User: I have a 69-residue minibinder for an acetyltransferase (GNAT) family protein from Motilibacter. How does the starting design sit on it?

Target: MGTMTSDTLATTYAAVRGAVVDPALRDALVDVWVEGVNGGGAVGFLAPVTAADVAPVLEHKLASVLAGDYTLVVLSGPDGPVGLAFLERVYKPHMRHWATVTCVVVTPALQGRGLGRRLMEAVHETARAEGLEALRLAARDGHGLHEFYARLGYVEIGRFPDAIRVAPGDERDELLFWRRL

Starting design: MEELLEKAKEIVKKLLLPGSNNADIRVFQKDEDGDDVVLLFKYNAKTGKVKIYLITEDGDEIEIDEIEL

A model of the two together, with the target as the first chain:
Amino acid sequence: MGTMTSDTLATTYAAVRGAVVDPALRDALVDVWVEGVNGGGAVGFLAPVTAADVAPVLEHKLASVLAGDYTLVVLSGPDGPVGLAFLERVYKPHMRHWATVTCVVVTPALQGRGLGRRLMEAVHETARAEGLEALRLAARDGHGLHEFYARLGYVEIGRFPDAIRVAPGDERDELLFWRRL
Amino acid sequence: MEELLEKAKEIVKKLLLPGSNNADIRVFQKDEDGDDVVLLFKYNAKTGKVKIYLITEDGDEIEIDEIEL
């Protein structure tokens, strides 16, 4: 009874820009992403995936973190990373007042405990601290994500019909969301 | 605060590896009362030094420490 308090479920998070990510952390983040996809999450891949599928994509994004263009947000529990997201700025100087949020994933073992909301709160706090004025993101229709993002203050600004082929003859819309910070 | 600072330093040491550029690392924790504590680590790649700031609720940066890598 006592160990299920907020301290037991308490998380920390770190927002990282400009640094080389430790290989052990990188590998743990690959695992969180793989587990997220294979646990049913609509996060960049179709299940099933392996670490070999995900690692190169994560490494490419981490190169942009080192360059200072992206910010990595890592949500960690007592036993290590449990979630990640990226804030991705575009290279154009007249568009750097907003960013795209990508790769929002929390380990499936901890889904349903509000950690997705906590991760997005971390993303929003990070974005404000970096001087961003707005965020956008895209989500696959059919996973309840429109209600999730609406509760976090996002509005649907568009829909790309049939943008995501999840199987031959089975295409899903991509929902486009925006939020002022 | 000393415990939270030491924990944040441990996290940051794993992130400030050789090859890092100028870097900002923010570590967000809760204190014993459940209030947010935000520490900003600003690494200067030319000097090899990290300035550590406590971020107030109003967003002010208060330098509280400086370390070398």

Model: The structures and binding outcomes here are all computed predictions, with no measurement behind them. The binder lays its first strand alongside a target strand, with binder D24, R26 and F28 making backbone hydrogen bonds to target R17, A15 and Y13. The end of the binder's first helix and the loop after it meet the target's loop from G18 to D22, and binder N21 reaches L66 on a target helix. Each step is compared with the current lead, which for now is this design.

User: What does L16T+G19Q do to the binder's loop?

Model: Binder L16 only grazes target A19 and V20, and G19 grazes target V20 and L66. The variant is predicted to bind far worse. T16 gains packing and a backbone hydrogen bond with target V20, while Q19 finds no steady partner. Binder L15 and P18 pick up contacts, but L17 and S20 lose their packing on the target loop. The binder's loop seems to settle differently, though either substitution could be responsible.

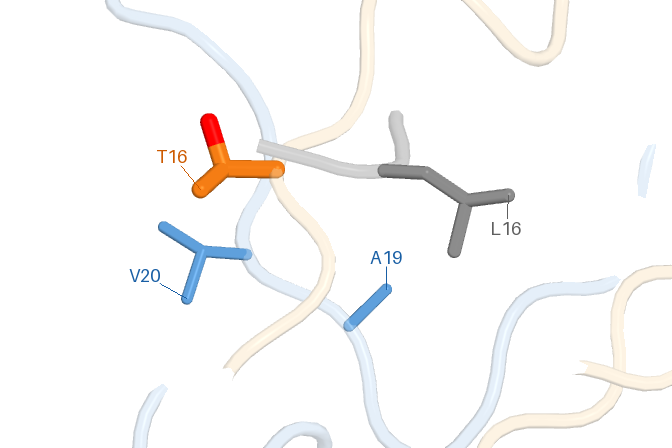
L16T beside target A19 and V20, with the old side chain gray, the new one orange and target residues blue. These views use one predicted model apiece and draw its polar contacts as dashes; the description keeps to bonds found in a majority of the models.

User: What about N21E+F28Y?

Model: Binder N21 hydrogen-bonds to the backbones of target G18 and L66 and packs against L66. Binder F28 pairs with target Y13 and rests against it. Predicted binding is far worse with this pair. The model cannot place the binder reliably, so there are no new contacts to interpret.

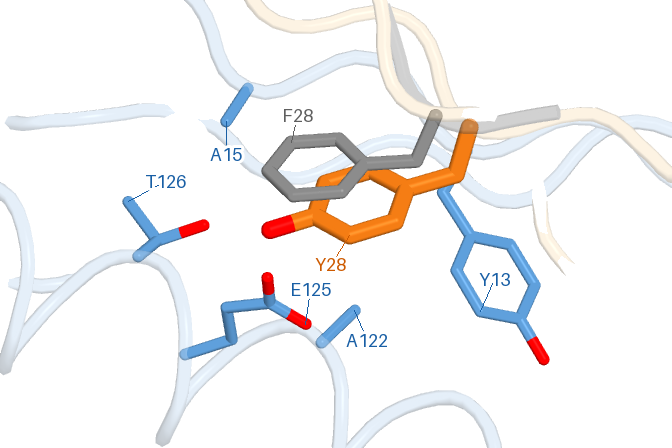
F28Y with target Y13, A15, A122, E125 and T126.

User: And N22D+Q29M?

Model: Binder N22 brushes target R17 and G18, and Q29 lies against target T12. This design is predicted to bind worse. The new side chains keep those same contacts, but binder K14 loses its backbone hydrogen bond to target D22. That loss may matter, though it cannot be assigned to either substitution.

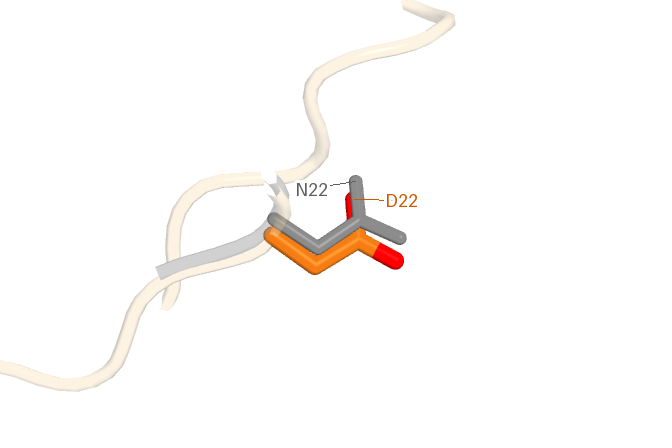
N22D, with no target residue close enough to be drawn.

User: What does F28Y do alone?

Model: It adds a hydroxyl to the binder ring that sits against target Y13. The prediction is for worse binding. Y28 keeps both the backbone pairing and the packing, so the contacts do not explain the decline. Possibly there is little room here for a longer side chain.

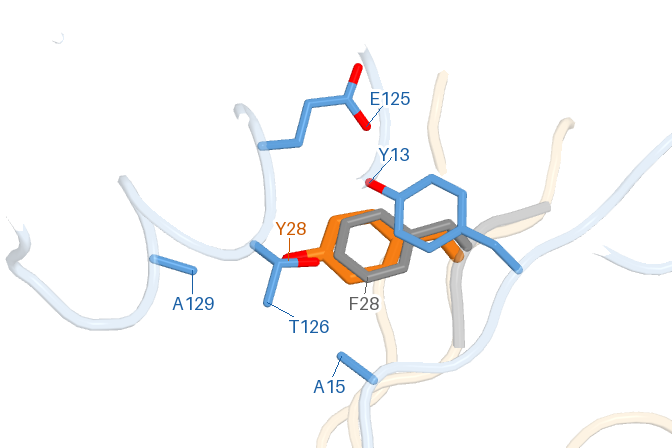
F28Y with target Y13, A15, E125, T126 and A129.

User: How does V27P+F28Y fare?

Model: Binder V27 has only slight contact with target Y13 and A14, next to F28 on Y13. Again the variant is predicted to bind worse. Both positions keep their contacts, while binder Q29 slips off target T12. Proline generally suits strands poorly, but F28Y is unfavorable by itself, so the proline's share is unclear.

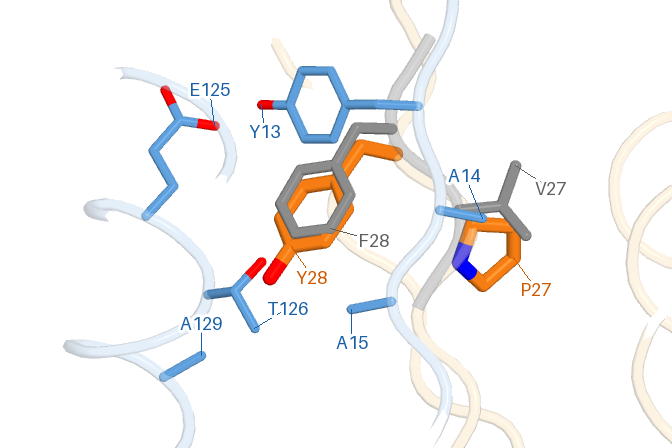
V27P+F28Y with target Y13, A14, A15, E125, T126 and A129.

User: And N21E alone?

Model: This replaces the binder amide that hydrogen-bonds to the backbone of target L66. Binding is expected to be worse. E21 still pairs with target G18 and packs on L66, but the hydrogen bond to L66 is gone, as is binder Q29's contact with target T12. Asparagine can donate a hydrogen bond to a backbone carbonyl and charged glutamate cannot, which may explain the difference.

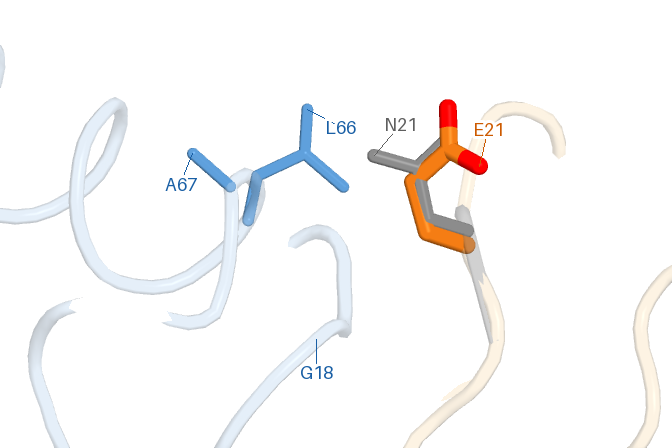
N21E with target G18, L66 and A67.

User: What happens with A23D?

Model: Binder A23, on the first strand, nestles against target G18 and A19. With aspartate, the design is predicted to bind far worse, and no dependable bound arrangement emerges. A spot that suits a methyl group probably offers neither room nor a partner for a carboxylate.

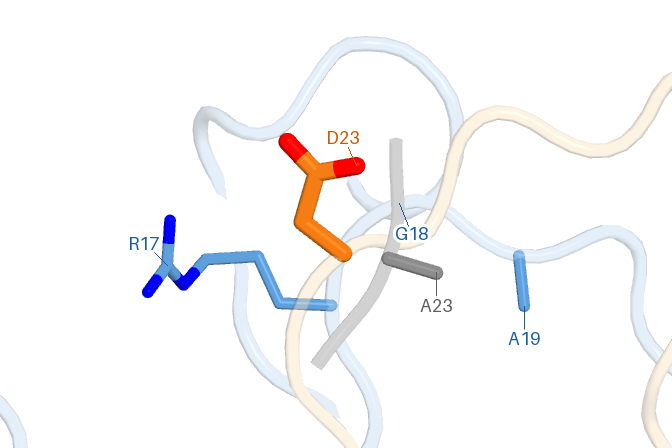
A23D laid onto the earlier design's pose, with target R17, G18 and A19.

User: What about I62E?

Model: I62 lies on the binder's fourth strand and has no lasting contact with the target. Predicted binding is about the same. E62 makes no steady contact either, which fits a position outside the interface. The starting design remains the current lead.

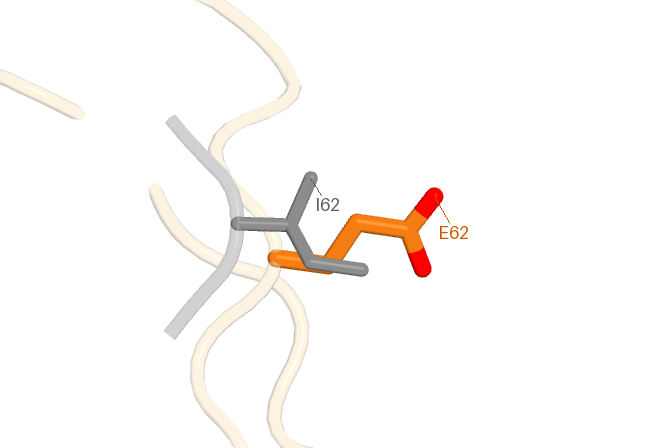
I62E, with no target residue near enough to be drawn.

User: What does L15F do?

Model: L15, at the end of the binder's first helix, packs against target V16. The variant is predicted to bind better and becomes the current lead. F15 keeps V16 and also reaches target V21 and L25, while binder K14 now rests on L25 too. The broad ring appears to cover a hydrophobic patch that leucine only partly fills.

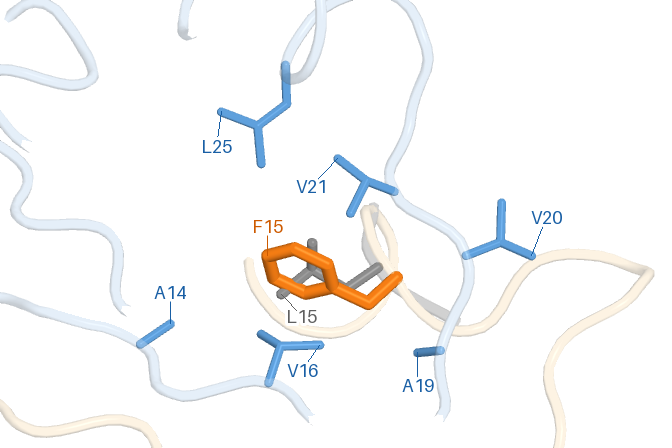
L15F with target A14, V16, A19, V20, V21 and L25.

User: And K14L, next door?

Model: Binder K14 makes a backbone hydrogen bond with target D22 and leans on target L25. Predicted binding is better, so K14L is carried forward alongside L15F. L14 keeps both contacts and adds packing against D22. Lysine might look like the natural neighbor for an aspartate, but it makes no salt bridge here, and leucine probably makes better use of the nonpolar surface.

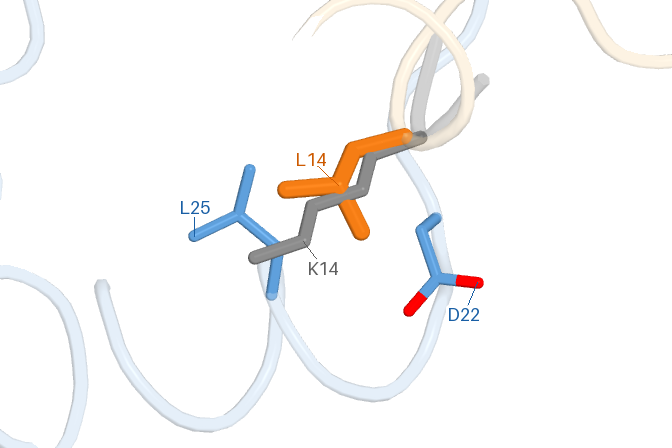
K14L with target D22 and L25.

User: What about F28G+Q29M?

Model: In the current lead, binder F28 pairs with target Y13 and packs against Y13 and E125, while Q29 just skims target T11 and T12. The pair is predicted to bind better, and both substitutions join the current lead. G28 keeps the backbone hydrogen bond, M29 packs on target T12, and binder R26 now lies against target Y13. Some packing is lost: binder N21 on target L66, R26 on target A129, and K30 on target T11. Removing the ring may make room for the arginine, but neither substitution can be credited alone.

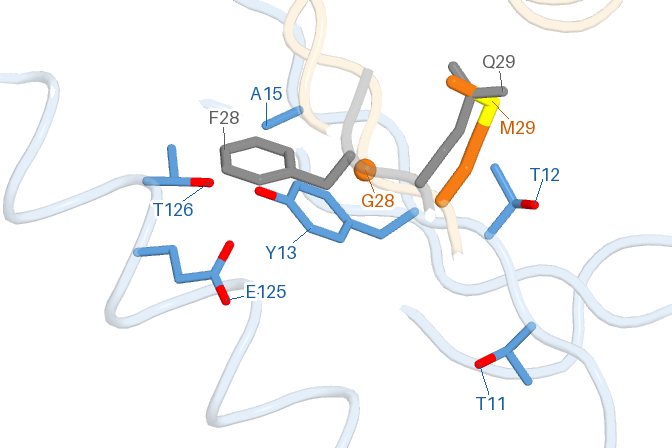
F28G+Q29M with target T11, T12, Y13, A15, E125 and T126.

User: What happens with F15L+G28F?

Model: Binder F15 now touches target A14, V16, V21 and L25, and G28 holds target Y13 through its backbone. Restoring both original residues gives far worse predicted binding. L15 reaches only V16 and L25. F28 rests on Y13 again, and binder R26 shifts from Y13 back to target A129. This suggests that the ring and the arginine compete for Y13, though the smaller residue at 15 could also account for the outcome.

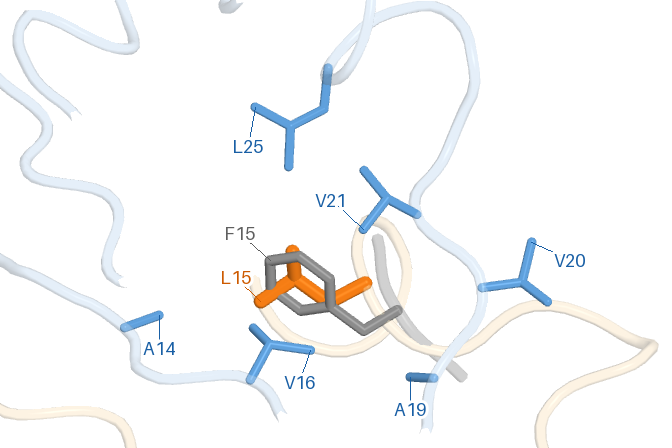
F15L with target A14, V16, A19, V20, V21 and L25.

User: How does L17V fare?

Model: L17, in the binder's loop, spans target V20 and D22. The valine version is predicted to bind worse. It keeps V20 but loses D22, probably because it is one carbon shorter.

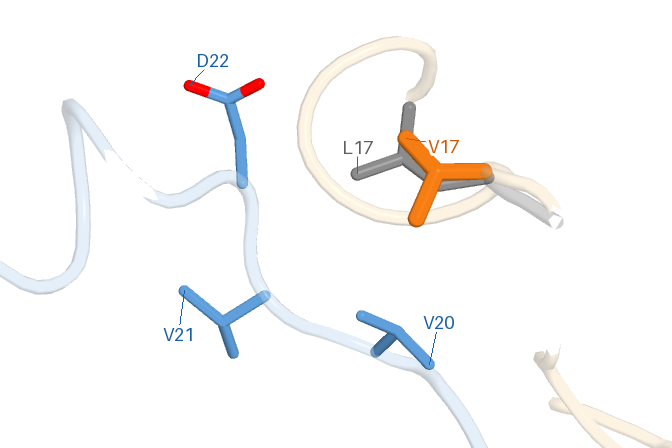
L17V with target V20, V21 and D22.

User: What does D24P do?

Model: Binder D24 holds target R17 through both backbone hydrogen bonding and a salt bridge. Far worse binding is predicted. P24 merely brushes target A15 and R17, and binder A23 loses target A19, although binder I11 gains a contact with target T12. Proline has neither a backbone NH nor a charge, so it likely undoes the strand pairing and the ion pair together.

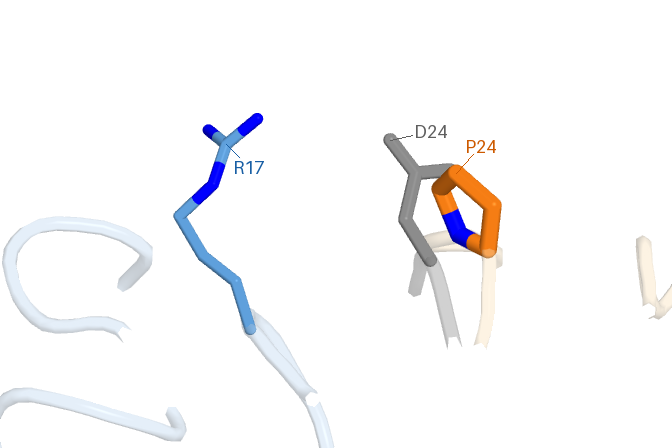
D24P with target R17.

User: And D24E?

Model: This lengthens the binder side chain that forms the salt bridge with target R17. The predicted binding is essentially unchanged, and the current lead keeps D24. E24 preserves both the backbone pairing and the salt bridge, suggesting that either acid can reach the flexible arginine.

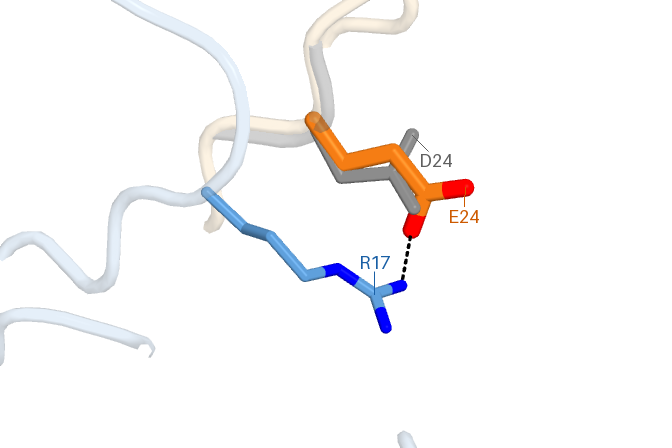
D24E with target R17.

User: What does F15L do alone?

Model: It removes the binder ring lying across target A14, V16, V21 and L25. The design is predicted to bind far worse. L15 loses A14 and V21, and binder L14 comes away from target L25. This isolates the value of phenylalanine, which seems to support its neighbor's packing as well. It also means the decline with F15L+G28F says little about position 28.

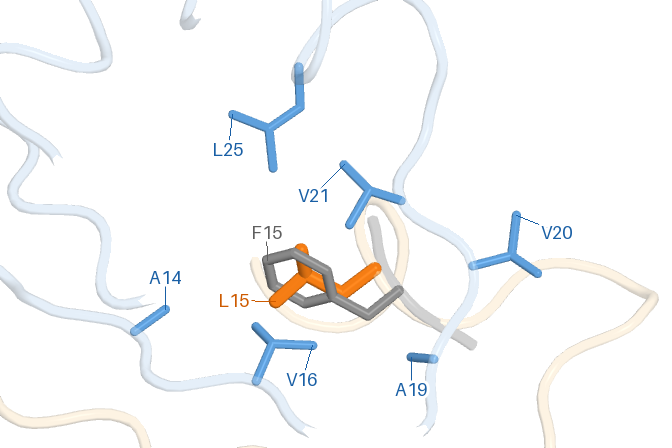
F15L with target A14, V16, A19, V20, V21 and L25.

User: What about D36E?

Model: D36, on the binder's second strand, has no steady target contact in the current lead. Little changes in predicted binding, and the substitution is not kept. E36 brings its negative charge close to target E125, but any repulsion seems minor, perhaps because this is the edge of the interface.

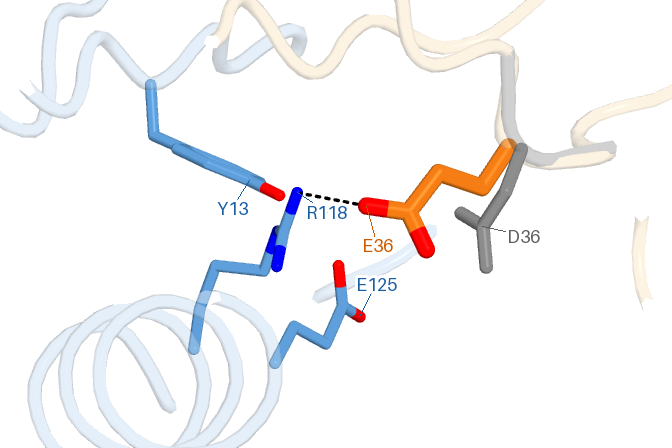
D36E with target Y13, R118 and E125.

User: Which design is best overall, and what does this target want from a binder?

Model: The best design carries K14L+L15F+F28G+Q29M and is predicted to bind far better than the start, with a confidently modelled interface.

Final design: MEELLEKAKEIVKLFLLPGSNNADIRVGMKDEDGDDVVLLFKYNAKTGKVKIYLITEDGDEIEIDEIEL

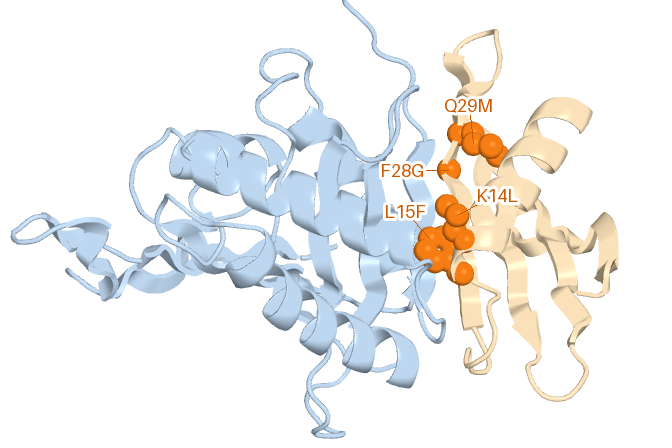
The whole final complex, with the target pale blue, the binder pale orange and the side chains that differ from the start as orange spheres.

The predictions favor a binder strand paired with target Y13, A15 and R17, with hydrophobic packing beside it. Phenylalanine at binder 15 has the clearest support, covering target A14, V16, V21 and L25. Leucine is preferred to lysine at binder 14, against target D22 and L25, and to valine at binder 17, against target V20 and D22.

Along the binder's loop and strand, the predictions favor asparagine at 21 for the backbone of target L66, a small alanine at 23, and either acid at 24 for target R17. Glycine at 28 and methionine at 29 are favored as a pair, with M29 on target T12 and binder R26 hydrogen-bonded to target Y13 and packed against Y13 and T126.

The binder substitutions to avoid, on these predictions, are a return to leucine at 15, glutamate at 21, aspartate at 23, proline at 24, tyrosine at 28, and the loop pair L16T+G19Q.